Q: The target is the NTP pyrophosphohydrolase MazG putative catalytic core domain-containing protein, from Bacteria. Each chain is numbered sequentially from its first residue.

Target sequence: MKKFDSNYKLLEDMYRDGYFPNFLVDKVKNLVQEVITLLETGERDLENIQRKFDEMTLAINDLEEEFEENDSELETAARESIGETVAYILEWFDIDIDVETAISEREW

Starting nanobody sequence: QVQLVESGGGLVQAGGSLRLSCAASERTFDLKAVGWFRQAPGKEREFVAAIWLGAGATDYADSVKGRFTISRDNNKNTISLQMNSLKPEDTAVYYCAAQEGWLRLKREENYDHWGQGTQVTVSS

Computed backbone of the complex, before any changes:
């Protein structure tokens, strides 16, 4: 079973940007981690993986209100950081799903 | 239109080093990643290294890990490939390429823009 890259910093661009409260970026990171955890178990069925990305993405949609309540929002910079993080995960585990498909349920 | 220009190729003895650079001839827009590919005579073009243009994460072909380093210039318009401990089998034309999508880094068909290539020759 392949373990994810321990040196990769999830959502680094969002953490470095003071516009995004760290405790909310932590919530996004935890949702992303759930996908990584599934892939580390050896799951490679694309339908199961896509379903897991859908769960992640829908849960991130639900965070939009919390970002707004904290003078922030999930916007272009957040989308770029999340998209690149997902791209890295897919490349690391050699999963044949595009980022656009993986996060297609996004409202951000 | 984005045009990519490679520089830094040349002749070097085995064990030596070269630094390749890739620069856009015009301002870049919405590029997600830059990669280096190489093609030796009589062989198919193969992946060497790539870098994501956001946070700067990198990937490498197994044959170059530990010897090559891809990096981003401070002004972010130039991507460099530092090649150390060069071997005769590293001899090839090296191509810089860029993709506008978040697609697989190692697949050349995912890259939208290509340079003309620079020759690297490693003599024994």
């Amino acid at each position: 079973m392949k373990k994810f890259d321990s040196n990769y910093k999830l959502l680094e661009d969002m953490y470095r940007d003071g516009y995004f409260p760290n405790f909310l970026v932590d919530k996004v990171k935890n949702l992303v981690q759930e996908v990584i955890t599934l892939l580390e178990t050896g799951e490679r069925d694309l339908e199961n993986i896509q379903r897991k990305f859908d769960e992640m993405t829908l849960a991130i949609n639900d965070l939009e209100e919390e970002f707004e309540e904290n003078d922030s929002e999930l916007e272009t910079a957040a989308r770029e950081s999340i998209g690149e993080t997902v791209a890295y995960i897919l490349e690391w585990f050699d999963i044949d799903i595009d980022v656009e498909t993986a996060i297609s349920e996004r409202e951000w | 239109q984005v045009q990519l220009v490679e520089s830094g190729g040349g002749l070097v003895q085995a064990g030596g080093s070269l630094r390749l650079s890739c620069a856009a001839s015009e301002r870049t827009f919405d590029l997600k990643a830059v990669g280096w590919f190489r093609q030796a005579p009589g062989k198919e073009r193969e992946f060497v290294a790539a870098i994501w243009l956001g946070a700067g994460a990198t990937d490498y072909a197994d044959s170059v890990k530990g010897r090559f380093t891809i990096s981003r210039d401070n002004n972010k318009n130039t991507i460099s490939l530092q090649m150390n401990s060069l071997k005769p089998e590293d001899t090839a034309v090296y191509y810089c390429a860029a993709q506008e999508g978040w697609l697989r880094l190692k697949r050349e068909e995912n890259y939208d823009h290509w340079g003309q290539g620079t020759q690297v020759t490693v003599s024994s």

No binding measurement stands behind anything said here: the structures and the effects of every change are computed. The starting design is the first incumbent. The first trial is A57G, in CDR2, where the binder's A57 rests against the target's Y8 and Y88. What does losing that methyl group do?

A: The predicted effect is positive, so A57G is carried forward and the design bearing it becomes the incumbent. G57 makes only slight contact with Y8 and Y88, and the binder's R104 loses a hydrogen bond to the backbone of the target's I95. The design improves despite these thinner contacts, perhaps because the smaller residue relieves crowding beside the two tyrosines.

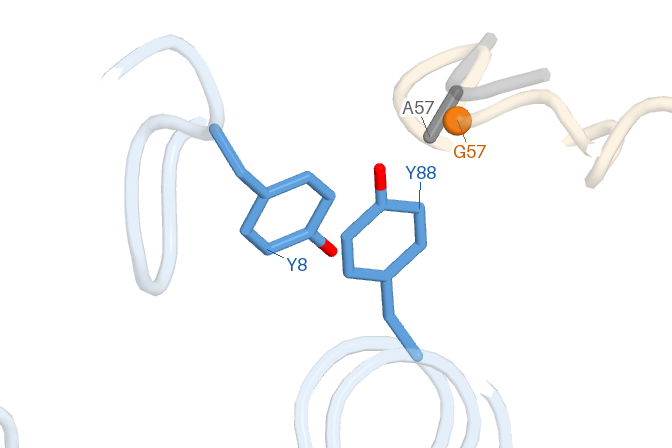
Close-up of A57G, with the old side chain in gray, the new one in orange and the target's Y8 and Y88 in blue. Dashes in these pictures mark polar contacts in a single prediction; some don't hold up in repeat predictions, and the text doesn't count them.

Q: Next is G54A, also in CDR2. The backbone of the binder's G54 hydrogen-bonds to the target's E84. Does a methyl group fit there?

A: This one scores below the incumbent, which stays as it was. A54 keeps the backbone hydrogen bond and adds side-chain contact with E84. Elsewhere, K32 now lies along E80, W102 reaches E100, and R104 regains its bond to the backbone of I95. In exchange, L105 loses its packing against E91 and R107 its salt bridge with D96. The added bulk may shift the loop slightly, at the expense of those CDR3 contacts.

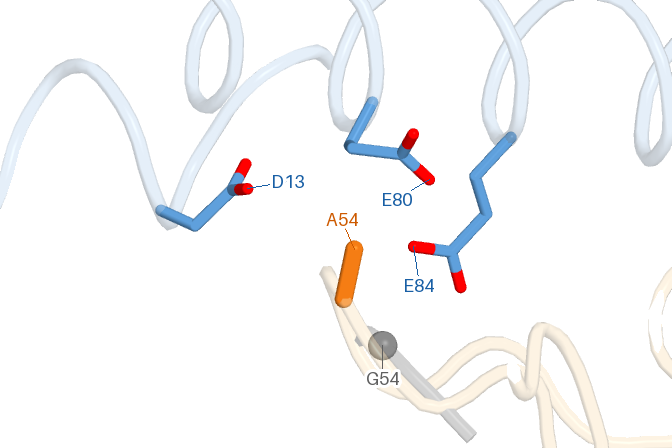
Close-up of G54A beside the target's D13, E80 and E84.

Q: Two CDR2 changes come together now: A55Y and T58L. The binder's A55 gives a backbone hydrogen bond to the target's E84, while T58 only grazes Y88. What happens with both?

A: The modelled interface deteriorates badly, and neither change is kept. Y55 retains the backbone bond and spreads over Y8, K9 and E12; L58 still only grazes Y88, and W102 picks up R79. Contacts are gained, not lost, so they don't explain the result. A large ring may be hard to accommodate at 55, but the trial can't separate the two changes.

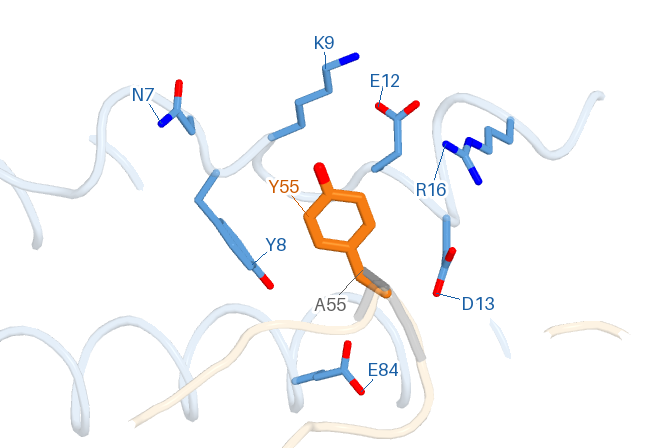
Close-up of A55Y with the target's N7, Y8, K9, E12, D13, R16 and E84.

Q: The next pair is W52R in CDR2 and L105V in CDR3. The binder's W52 lies over the target's E84 and A87. L105 packs against E91 and hydrogen-bonds to it through its backbone. Could an arginine exploit the acids here?

A: It does find one, yet predicted affinity is lower than the incumbent's, so both changes are dropped. R52 still covers E84 and A87 and adds a salt bridge with E91. V105 keeps both of L105's contacts, L53 gains a backbone hydrogen bond to E84, and W102 touches R79. One possible reason is that the new charge doesn't make up for the lost aromatic surface, though the shorter V105 may share the blame.

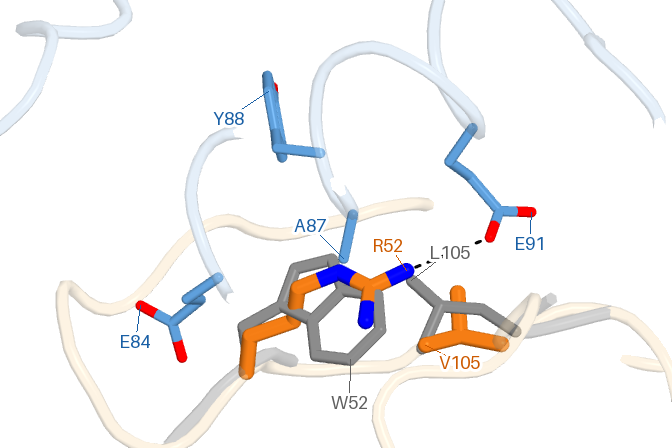
Close-up of W52R and L105V with the target's E84, A87, Y88 and E91.

Q: Then come G57M and R104S. The binder's G57 sits lightly by the target's Y8 and Y88. R104, in CDR3, packs against E91 and D94 and forms salt bridges with both. What if both are replaced?

A: The pair is computed to be strongly unfavorable, and the incumbent stands. The model places neither M57 nor S104 reliably, so there are no new contacts to interpret. Serine has no charge with which to replace the salt bridges, which probably matters, but M57 could also contribute.

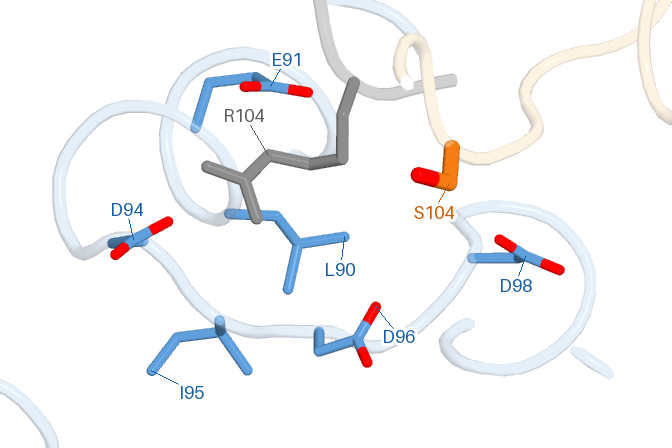
Close-up of R104S with the target's L90, E91, D94, I95, D96 and D98.

Q: Further along CDR3, K106R is combined with R107N. The binder's K106 only brushes the target's E91, while R107 forms a salt bridge with D96. Is that salt bridge needed?

A: The pair scores level with the incumbent, which is left unchanged. R106 brushes E91 much as the lysine did, and N107 has no lasting contact with the target. Losing the D96 salt bridge brings no net predicted penalty, which suggests that it contributes little in this setting, unless R106 is quietly compensating.

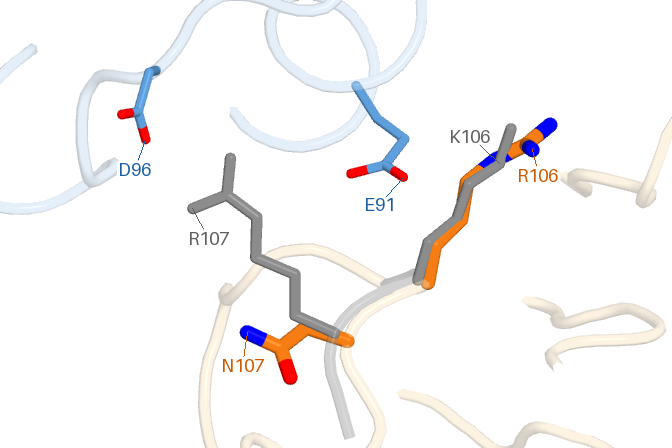
Close-up of K106R and R107N with the target's E91 and D96.

Q: K32T is a single change in CDR1. The binder's K32 forms a salt bridge with the target's E80. Can threonine stand in?

A: The predicted effect is strongly negative, and K32 stays. T32 has no dependable position in the model. Threonine is shorter and uncharged, so it can't form the salt bridge with E80, and that loss is the likeliest reason.

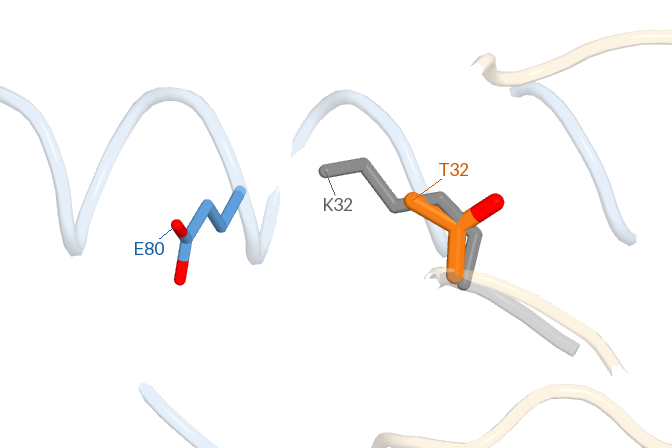
Close-up of K32T beside the target's E80.

Q: Back in CDR2, L53Y swaps an aliphatic side chain for an aromatic one. The binder's L53 has only marginal contact with the target's E84. Does a ring do more?

A: No: it scores below the incumbent and is set aside. Y53 has the same marginal contact with E84, and no other contact changes. The contacts give no explanation for the drop.

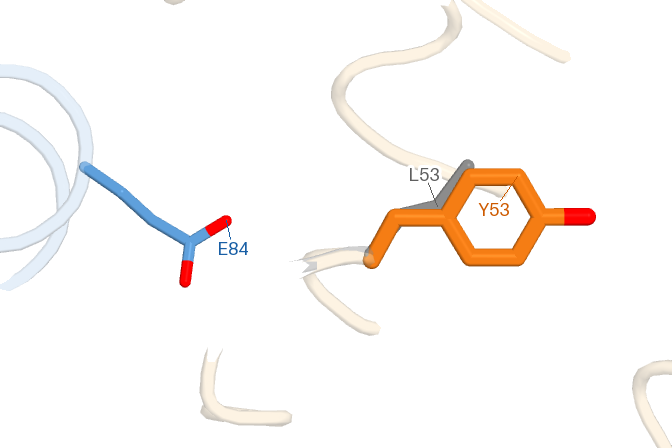
Close-up of L53Y beside the target's E84.

Q: R104N and L105Y arrive together in CDR3. The binder's R104 holds the target's E91 and D94 through packing and salt bridges, and L105 packs against E91 while its backbone hydrogen-bonds there. What does the pair do?

A: Predicted affinity is far lower, and neither change is adopted. Both new residues are placed without confidence. Asparagine is polar but uncharged, so like serine it can't replace the salt bridges. That is a plausible cause, though Y105 can't be cleared.

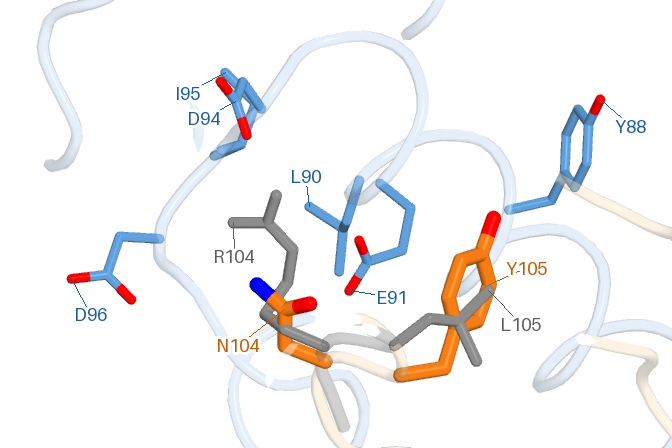
Close-up of R104N and L105Y with the target's Y88, L90, E91, D94, I95 and D96.

Q: W52F returns to CDR2, where the binder's W52 covers the target's E84 and A87. What does a smaller aromatic ring do?

A: It is computed to be highly favorable, far above the incumbent, and W52F is carried forward. F52 still covers E84 and A87 and now reaches Y88 too. Nearby, A55 settles against Y8 and D59 against E91. Phenylalanine keeps an aromatic surface in less volume, which may let the loop sit closer.

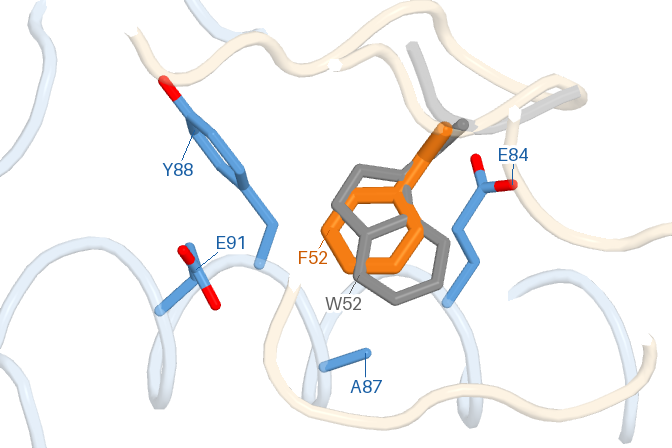
Close-up of W52F with the target's E84, A87, Y88 and E91.

Q: With F52 in place, D59M in CDR2 is paired with L105N in CDR3. The binder's D59 packs against the target's E91 although both are negatively charged. L105 packs there as well and adds its backbone hydrogen bond. Does removing the like charge help?

A: Not in this combination: the modelled interface deteriorates, and the incumbent remains. M59 packs against Y88, E91 and W92, while N105 keeps the contacts of L105. T58 gains a backbone hydrogen bond to Y88 and L103 touches D98, but A55 lets go of Y8. The added contacts don't explain the drop, and the trial doesn't show which change causes it.

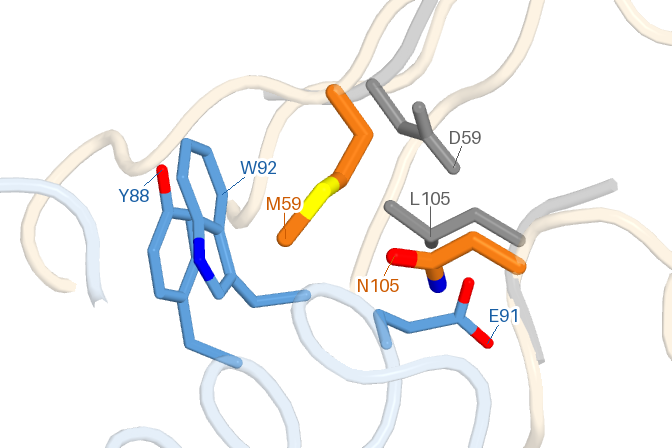
Close-up of D59M and L105N with the target's Y88, E91 and W92.

Q: D59E keeps the negative charge and lengthens the side chain. The binder's D59 again starts out packed against the target's E91, with like charges close together. Is the extra length useful?

A: The change scores below the incumbent, so D59 is retained. E59 still sets a negative charge near E91 but no longer packs against it, and R104 loses its packing on E91 too. The longer acid probably fits less well here, with the unfavorable charge pairing still present.

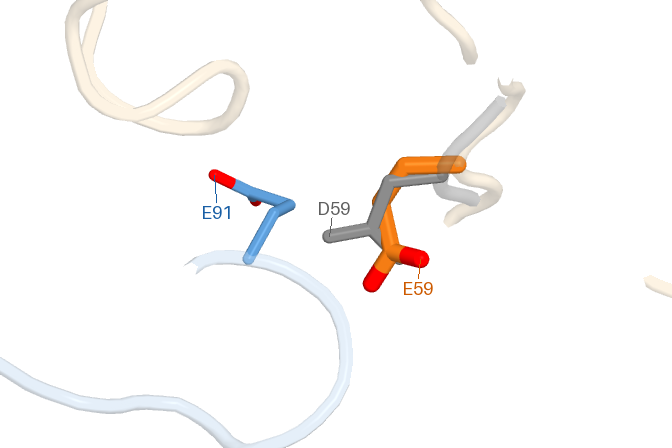
Close-up of D59E beside the target's E91.

Q: R107Y is next, in CDR3. In the incumbent, the binder's R107 merely grazes the target's D96. What does tyrosine bring?

A: The predicted effect is positive, and R107Y joins the incumbent. Y107 hydrogen-bonds to D96 and packs against it. Its neighbors gain as well: R104 reaches I95 and forms a salt bridge with D96, and K106 forms one with D94. Tyrosine offers both a ring and a hydroxyl group, which may suit this spot better than a loosely held arginine.

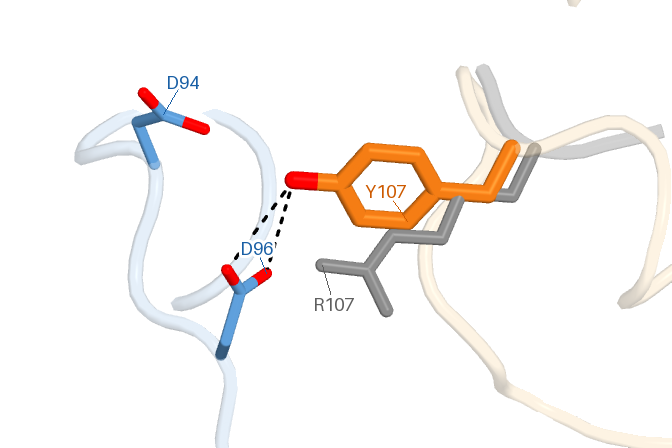
Close-up of R107Y with the target's D94 and D96.

Q: L105Q tests position 105 by itself. The binder's L105 packs against the target's E91 and hydrogen-bonds to it through its backbone. Is a polar side chain tolerated?

A: Predicted affinity falls far below the incumbent's, and L105 stays. Q105 keeps both contacts, F52 gains packing on E91, and D59 loses its own. So small a rearrangement hardly accounts for so large a drop. Losing leucine's hydrophobic character may be part of the reason.

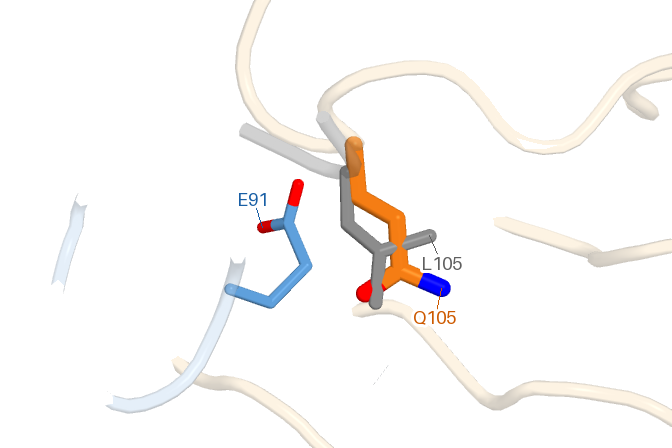
Close-up of L105Q beside the target's E91.

Q: K106H follows in CDR3. The binder's K106 now has a salt bridge with the target's D94. Can histidine hold it?

A: It can't in the model, and the change is computed to be unfavorable; K106 is kept. H106 only skims E91 and D94, and R104 loses its packing on I95. Histidine is shorter and mostly uncharged at neutral pH, which probably explains the missing salt bridge.

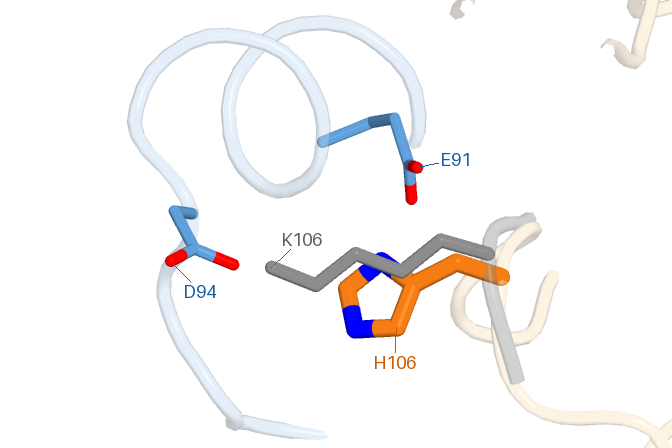
Close-up of K106H with the target's E91 and D94.

Q: Two CDR2 glycines change at once in G54K and G57W. The binder's G54 gives the target's E84 a backbone hydrogen bond, and G57 lies lightly by Y8 and Y88. Is there room for larger side chains?

A: The modelled interface deteriorates severely, and both glycines stay. Neither K54 nor W57 has a trustworthy position. The likely problem is bulk where the loop has little space, though the trial doesn't say which residue does more harm.

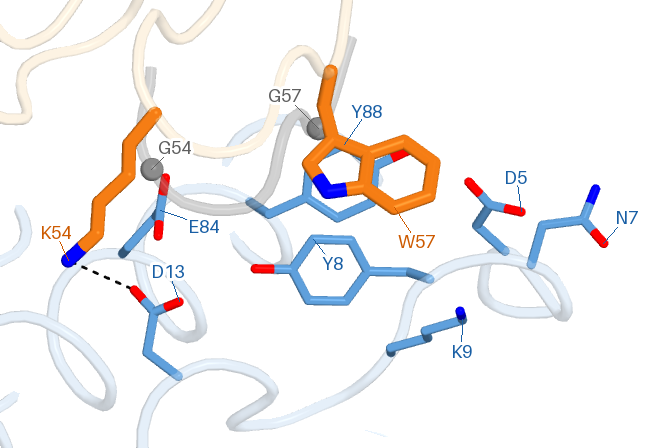
Close-up of G54K and G57W with the target's D5, N7, Y8, K9, D13, E84 and Y88.

Q: G101E and L103S flank W102 in CDR3. The binder's G101 has no lasting contact with the target, and L103 only grazes D98. What do they do together?

A: The pair scores above the incumbent, and both changes are carried forward. E101 still has no lasting contact, and S103 only skims A87 and V99. W102 gains a hydrogen bond to E80 but loses its packing on E80 and A87, while R104 trades I95 for L90. The benefit may come through W102, but the credit can't be divided between the two changes.

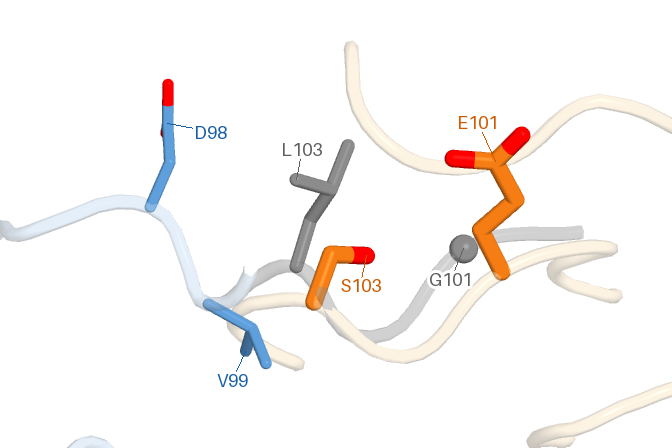
Close-up of G101E and L103S with the target's D98 and V99.

Q: Which design is the overall best?

A: It is this incumbent, carrying A57G, W52F, R107Y, G101E and L103S. It scores far above the starting design, and its predicted interface is confident.

Final sequence: QVQLVESGGGLVQAGGSLRLSCAASERTFDLKAVGWFRQAPGKEREFVAAIFLGAGGTDYADSVKGRFTISRDNNKNTISLQMNSLKPEDTAVYYCAAQEEWSRLKYEENYDHWGQGTQVTVSS

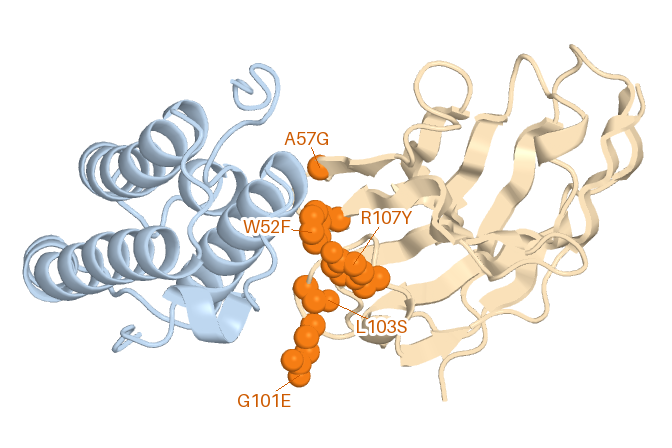
The whole final complex, with the target in pale blue, the binder in pale orange and the side chains that differ from the start as orange spheres.

Q: What, then, does this target want from a binder?

A: The predictions favor positive charge facing its acidic patch. K32 pairs with E80, and R104 with E91, D94 and D96. Threonine at 32 is heavily penalized; so are serine and asparagine at 104, though each of those came with a second change. K106 adds a salt bridge with D94 that histidine loses.

Over E84, A87 and Y88, position 52 favors a compact aromatic: phenylalanine is predicted to beat tryptophan, and arginine, tested alongside L105V, does worse. Around it, CDR2 should stay small. Glycine is favored at 54 and 57, and alanine at 55 looks better than tyrosine, though that comparison included T58L. Leucine at 53 is preferred to tyrosine.

Position 105 favors leucine: glutamine alone is strongly unfavorable, and valine, asparagine and tyrosine all appear in losing pairs. Aspartate at 59 outscores glutamate despite lying near E91, and methionine brings no gain in its pair. At 107, tyrosine is favored for its contacts with D96. E101 and S103 are supported only as a pair.

What to avoid is bulk in the tight CDR2 turn, loss of the positive charges at 32 and 104, and the assumption that more contacts mean a better design. Several changes here add contacts and still lower the predicted affinity.